# Editing a nanobody against a Cupriavidus DUF2188 protein

The target was a DUF2188 domain-containing protein from Cupriavidus.

Target sequence: MPIKSIEIILTRDAQWALEYDPDNPGPVYPSRDAAIAAGLQLAMTHDAVLTIHGINDKSDAFDFRELHTPLLH

Starting nanobody, numbered sequentially along the chain: EVQLVESGGGLVQAGGSLRLSCAASGFTSDFILSGWYRQAPGKQRVVVASISRDGSTYYPDSVKGRFTISRDNAKNTVYLQMNSLKPEDTAVYYCAKFQVVGDSLYEHWGQGTQVTVSS

Predicted complex (target, then binder):
Amino acid sequence: MPIKSIEIILTRDAQWALEYDPDNPGPVYPSRDAAIAAGLQLAMTHDAVLTIHGINDKSDAFDFRELHTPLLH
Amino acid sequence: EVQLVESGGGLVQAGGSLRLSCAASGFTSDFILSGWYRQAPGKQRVVVASISRDGSTYYPDSVKGRFTISRDNAKNTVYLQMNSLKPEDTAVYYCAKFQVVGDSLYEHWGQGTQVTVSS
Repeated sequence: MPIKSIEIILTRDAQWALEYDPDNPGPVYPSRDAAIAAGLQLAMTHDAVLTIHGINDKSDAFDFRELHTPLLH
Repeated sequence: EVQLVESGGGLVQAGGSLRLSCAASGFTSDFILSGWYRQAPGKQRVVVASISRDGSTYYPDSVKGRFTISRDNAKNTVYLQMNSLKPEDTAVYYCAKFQVVGDSLYEHWGQGTQVTVSS
């Protein structure tokens, strides 16, 4: 199954989850940086869009379908 | 401002080896992911190796077992050791590093180094 969208979210236990398969729980990380690093690797591998949700309801989307253009908020 | 400089590319015969280096300068703290990417003519740029801040590595199947990423944090440098090179490895190889500052993710790319593998 091709991964097209990866979400990085903060869980209730103050961990950061990678969500990309609605049928299975994704991995969790103790820090946002660790989750972003894992999400970046996965997104670039699958040419997916990575959405990073912030602590204060902010989110940024990073589109790796073209690896030459950063998406800044 | 971060600048990345690749070196170590060149012409090599099939079966040979090369070692690429990527040295970072400028504000070099907080890189969360570093990697090597390649782009052959007419094709998309694709990942061939990456290493996270905690040391976890990734390789696609096409290079796994032949390519090794490593780093020297004291020198802000990542390396790509390429062994058992094949003509299909011919590409421009780019270094990329990803940095989180505050709430923002920044990507940094080098200008690329040519690797040509002759049959």

All structures and binding outcomes here were computed, and none came from an experiment.

## S52->T

Binder S52, in CDR2, only grazed target A37 and Q41. At first look, S52->T seemed to help predicted binding, and it was kept. The pose shifted and threonine settled against both residues, its extra methyl probably filling space beside the target helix.

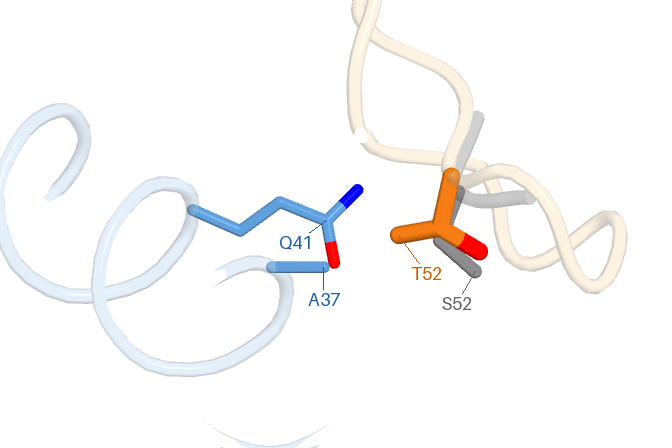
S52->T beside target A37 and Q41, with the old side chain gray, the new one orange and target residues blue. These views use one predicted model apiece and draw its polar contacts as dashes; the discussion ignores those that don't recur across predictions.

## S56->H and L105->Y

In CDR2, the S56 backbone hydrogen-bonded to target Q41; in CDR3, L105 lay against target I36, L40, I52 and F62. Next to the incumbent, this variant was predicted to bind worse. No reliable pose emerged to explain why.

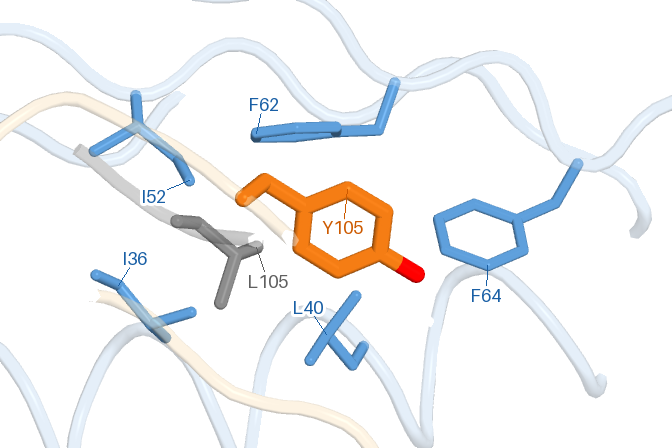
L105->Y with target I36, L40, I52, F62 and F64.

## L105->N

The same leucine was exchanged for a polar amide. Placed in the incumbent, L105->N left modelled binding about where it was and was not adopted. In a shifted pose, asparagine met target D60 and F62 and hydrogen-bonded to the A61 backbone, perhaps offsetting lost hydrophobic contact.

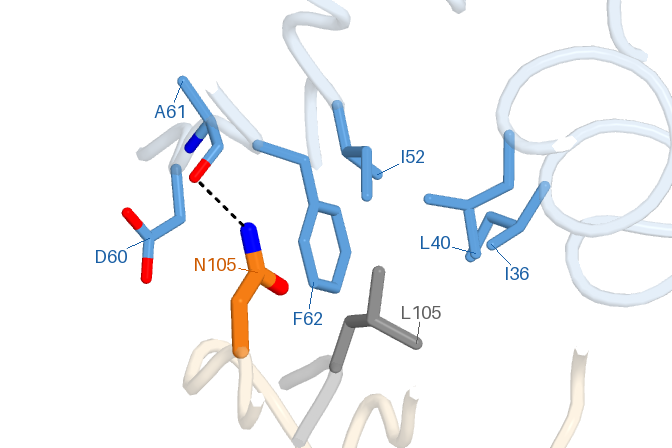
L105->N with target I36, L40, I52, D60, A61 and F62.

## S56->E and F98->L

Binder S56 held target Q41 through its backbone, while F98 in CDR3 covered target L40 and M44. The variant was predicted to engage less strongly than the incumbent. It gave no trustworthy pose, so either the added charge or the lost ring could have been responsible.

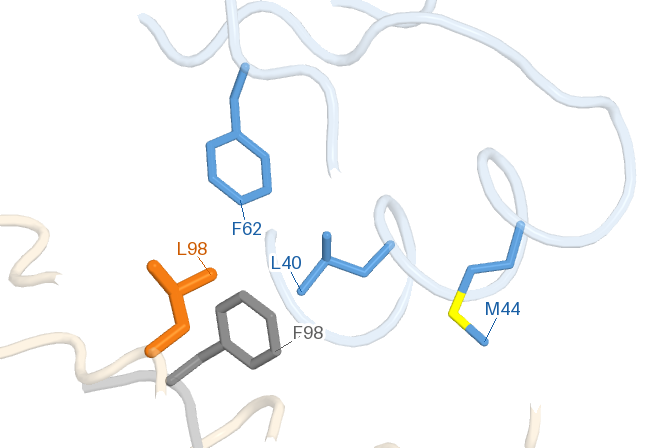
F98->L with target L40, M44 and F62.

## R53->Y and Y58->N

In CDR2, R53 formed a salt bridge with target D33, and Y58 leaned on target T45. Predicted engagement intensified, and this variant became the incumbent. Y53 spread across target D33, A34 and A37, while N58 hydrogen-bonded to target T45. Alanines leave a helix face open, which plausibly suited a ring, though neither edit was tested alone.

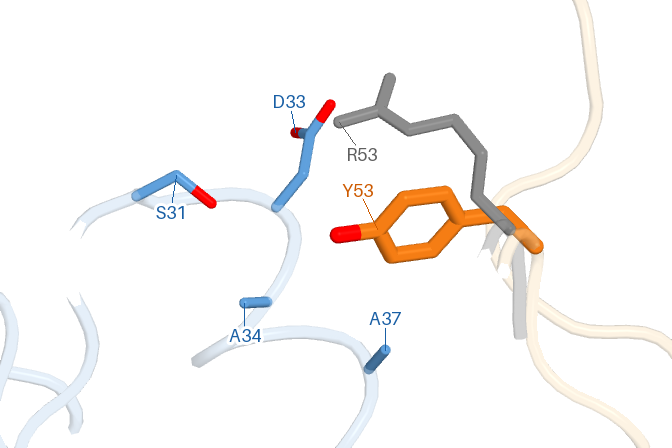
R53->Y with target S31, D33, A34 and A37.

## V100->L

V100 in CDR3 rested on target I36. Lengthening it to leucine left predicted affinity essentially as it was, so valine stayed. Leucine reached the same partner, and a new hydrogen bond from binder S104 to target D60 brought no evident benefit.

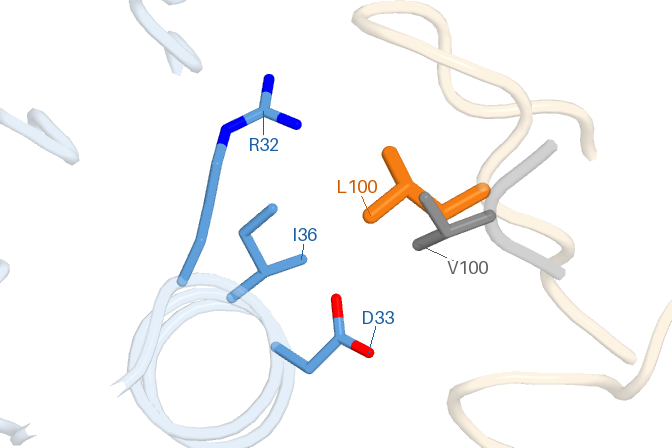
V100->L with target R32, D33 and I36.

## Y53->S and E107->A

Binder Y53 covered target D33, A34 and A37; E107, in CDR3, touched target F62 and hydrogen-bonded to the H68 backbone. Shortening both seemed to hurt predicted binding. Serine made no lasting contact and alanine merely brushed F62, so either loss may have mattered.

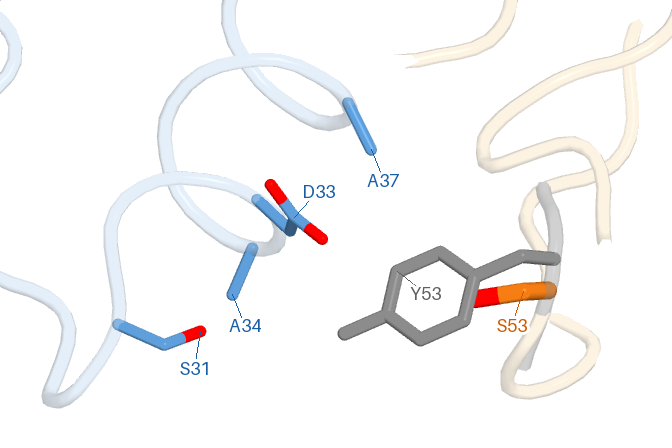
Y53->S with target S31, D33, A34 and A37.

## Y53->K

Lysine replaced the ring lying over target D33, A34 and A37. Compared with the incumbent, the variant bound worse in the model. Despite the nearby aspartate, lysine found no stable partner, suggesting that positive charge could not substitute for the ring's packing.

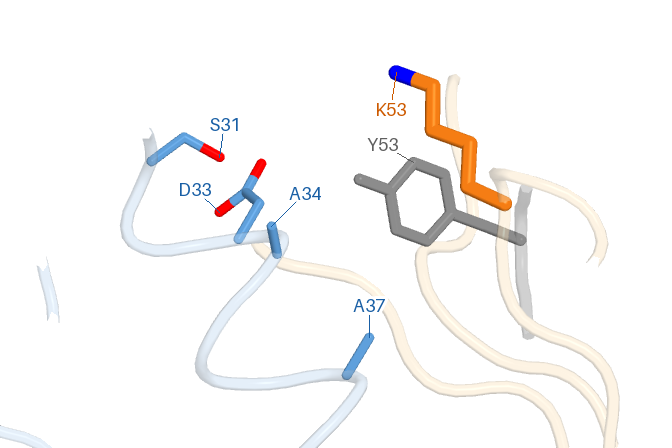
Y53->K with target S31, D33, A34 and A37.

## T52->N and N58->Y

Binder T52 sat against target A37 and Q41, and N58 hydrogen-bonded to target T45. Together, these edits shifted predicted binding sharply for the worse. The restored tyrosine contacted target Q41 and T45, but N52 only skimmed the helix. Binder Y53 also lost target D33, and S56 its bond to target Q41, as though CDR2 had been unseated.

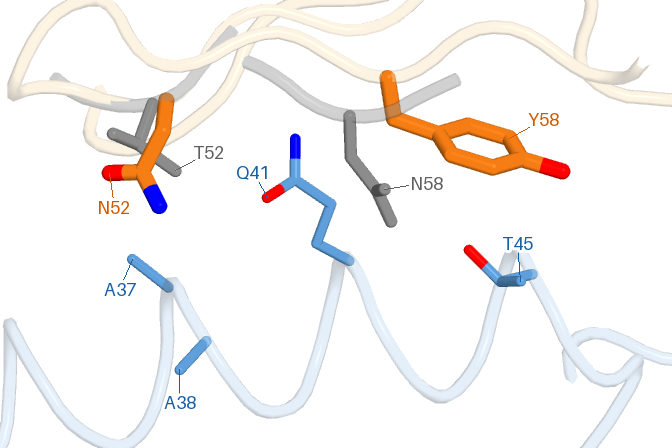
T52->N and N58->Y with target A37, A38, Q41 and T45.

## G102->D and E107->D

In CDR3, the G102 backbone hydrogen-bonded to target R32, while E107 reached target F62 and the H68 backbone. The variant was predicted to engage about as strongly as the incumbent and was set aside. D102 had no persistent contact and D107 kept only F62, so the lost hydrogen bonds probably contributed little.

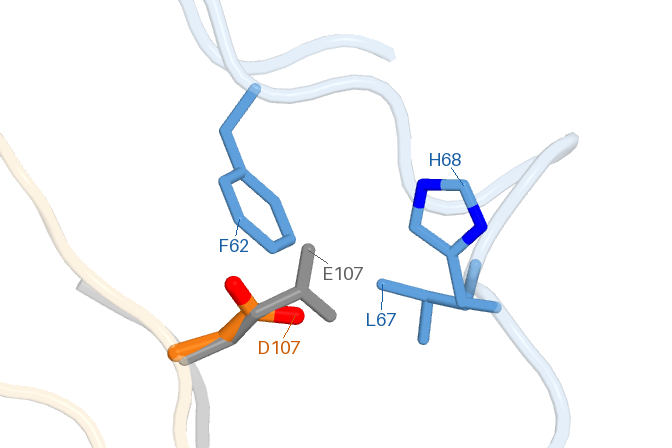
E107->D with target F62, L67 and H68.

## Y53->S and F98->Y

Binder Y53 lay over target D33, A34 and A37, and F98 over target L40, M44 and F64. Modelled engagement faded with these edits. Serine again lost hold of the helix, and Y98 kept L40 and M44 but not F64; both could have contributed.

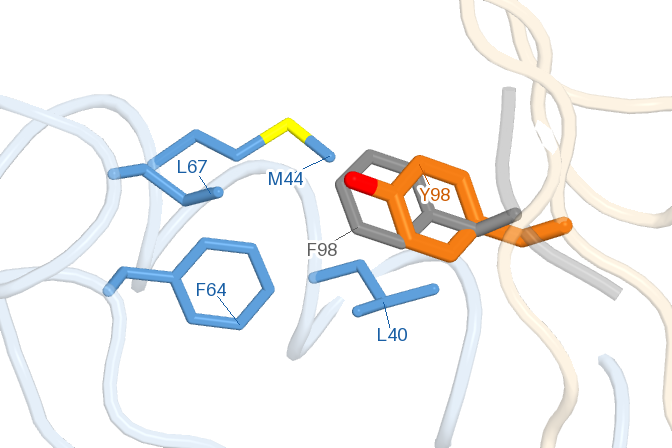
F98->Y with target L40, M44, F64 and L67.

## Y53->S and V100->L

This pair replaced the ring on target D33, A34 and A37 and the valine on target I36. Predicted affinity weakened. Leucine still reached I36, whereas serine held nothing steadily. Since V100->L alone had been neutral, losing the tyrosine was the likely cause.

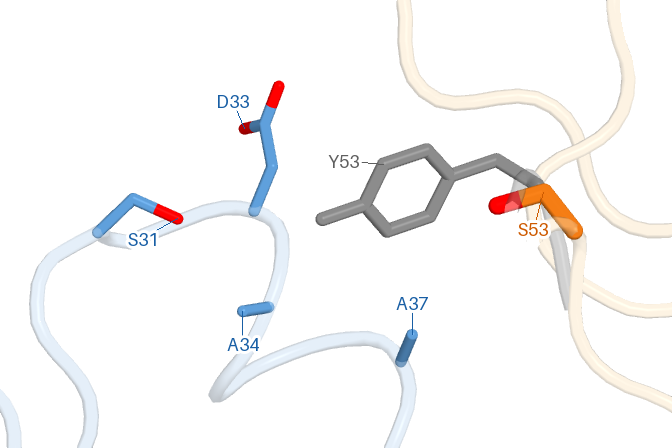
Y53->S with target S31, D33, A34 and A37.

## Y53->D

An acid took the place of tyrosine opposite target D33, A34 and A37. In the prediction, Y53->D appeared to hurt binding. Aspartate made no sustained contact. Repulsion from D33 was possible, but the missing ring would also account for the serine and lysine results.

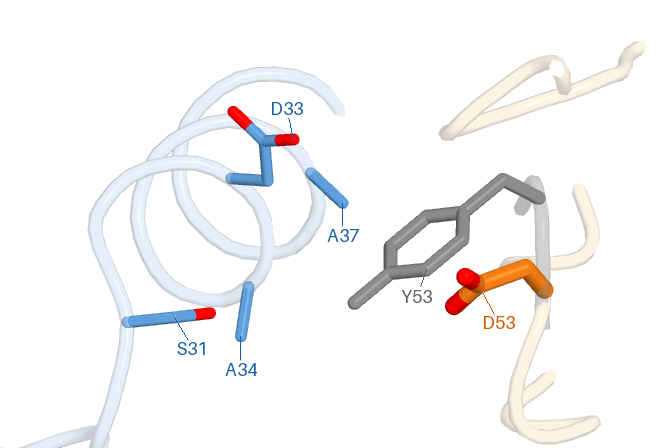
Y53->D with target S31, D33, A34 and A37.

## I51->L

I51 in CDR2 made only glancing contact with target Q41. Beside the incumbent, the variant was predicted to bind about equally well, and it was not retained. Leucine remained just as peripheral, which probably explained the indifference.

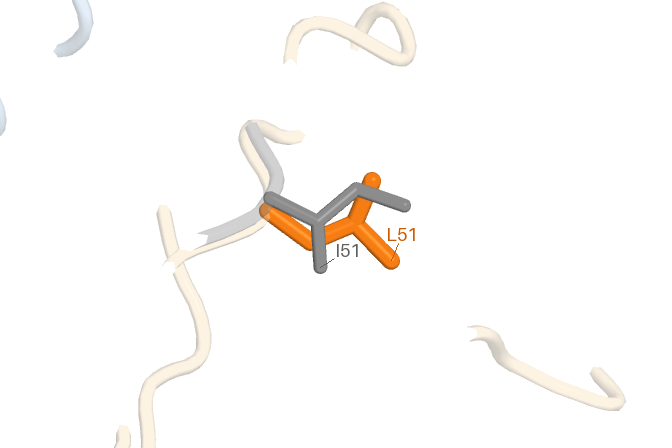
I51->L, with no target residue near enough to draw.

## S50->Y

S50 in CDR2 hydrogen-bonded to target Q41 and nestled against M44. Introduced into the incumbent, S50->Y shifted computed binding very unfavorably. No dependable pose was found, though a bulky ring may simply not have fitted where serine did.

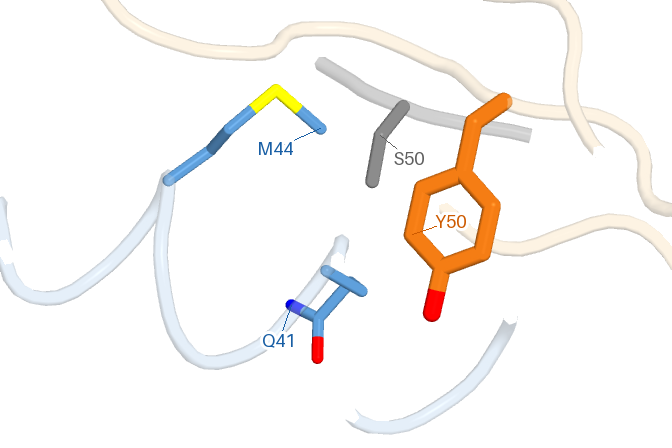
S50->Y with target Q41 and M44.

## S56->K and L105->Y

The binder's S56 backbone bonded to target Q41, and L105 now touched target L40 and F62. The modelled variant engaged about as strongly as the incumbent, which stayed. Lysine preserved the backbone bond, while tyrosine left L40 and lay against target I52, K58, A61 and F62, apparently an even trade. Tyrosine was thus tolerable here, although its earlier pairing with S56->H, in another background, had fared worse.

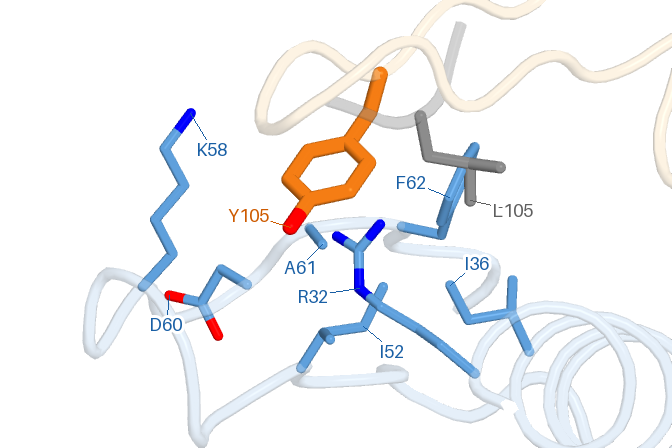
L105->Y with target residues including I52, K58, A61 and F62.

## L33->W and S104->K

L33 in CDR1 sat among target L40, Q41 and M44, while S104 in CDR3 scarcely reached target D60. The pair greatly weakened predicted affinity and gave no reliable pose. Crowding by tryptophan at the center of the interface seemed the likelier cause, but the lysine could not be excluded.

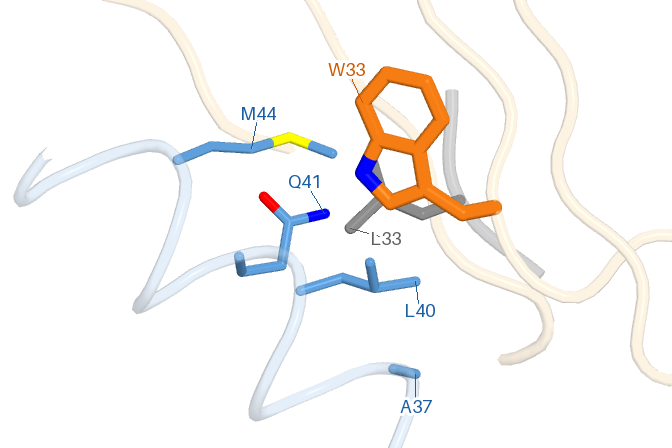
L33->W with target A37, L40, Q41 and M44.

## I32->L and E107->L

I32 in CDR1 contacted target D33, I36 and A37; binder E107 met target F62 and the H68 backbone. Predicted engagement strengthened, and both edits were carried forward. L32 kept the same partners, while L107 gave up the hydrogen bond and lay against target F62 and L67. In the framework, Y94 lost target P70, but Q44 reached target H68 and R45 hydrogen-bonded to the target backbone at L67 and H68. Leucine plausibly suited the hydrophobic patch better than glutamate, though the edits were not separated.

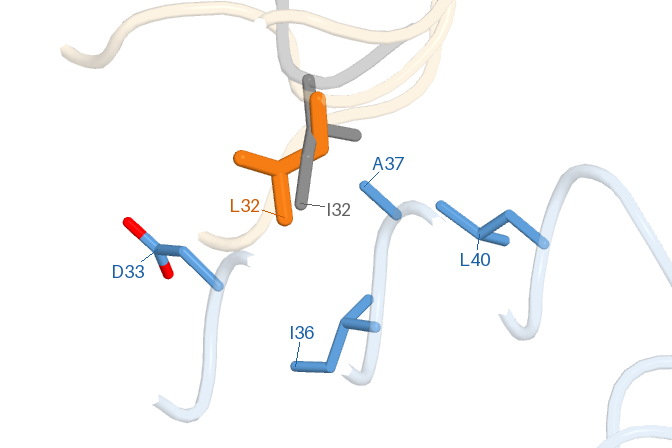
I32->L with target D33, I36, A37 and L40.

## F98->Y

Binder F98 was now surrounded by target L40, M44, F62 and F64. On its own, F98->Y seemed to hurt predicted binding badly. Tyrosine lost F62 but kept the others, a modest change for so large an effect. The cost of burying a hydroxyl among nonpolar side chains may have explained the rest.

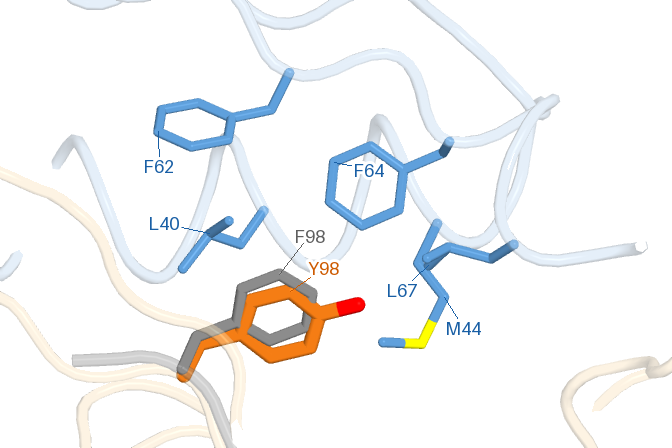
F98->Y with target L40, M44, F62, F64 and L67.

## I32->L, S52->T, R53->Y, Y58->N and E107->L together

The best design carried these five edits and was predicted to bind far better than the start, with moderate confidence in its modelled interface.

Final sequence: EVQLVESGGGLVQAGGSLRLSCAASGFTSDFLLSGWYRQAPGKQRVVVASITYDGSTNYPDSVKGRFTISRDNAKNTVYLQMNSLKPEDTAVYYCAKFQVVGDSLYLHWGQGTQVTVSS

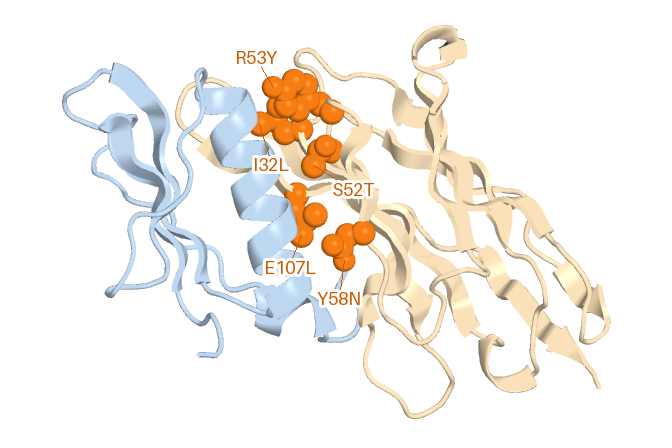
The final complex, with the target pale blue, the binder pale orange and side chains that differ from the start as orange spheres.

The predictions favored hydrophobic cover for target L40, M44, F62, F64 and L67, supplied chiefly by binder L33, F98 and L107, with framework Y37, V47 and W109 alongside. Along the target helix from D33 to Q41, they favored an aliphatic residue at binder position 32, threonine at 52 and a tyrosine ring at 53. Target Q41 was held by the binder's small, polar S50 and the S56 backbone, with N58 beside it, while framework R45 bonded to the target backbone around H68.

Binder positions 51, 100 and 105 accepted some substitutions without predicted gain. The models argued against serine or the charged lysine and aspartate at 53, tyrosine at 50 and an added hydroxyl at 98. Tryptophan at 33 and asparagine at 52 also looked worth avoiding, though each was seen only alongside another edit.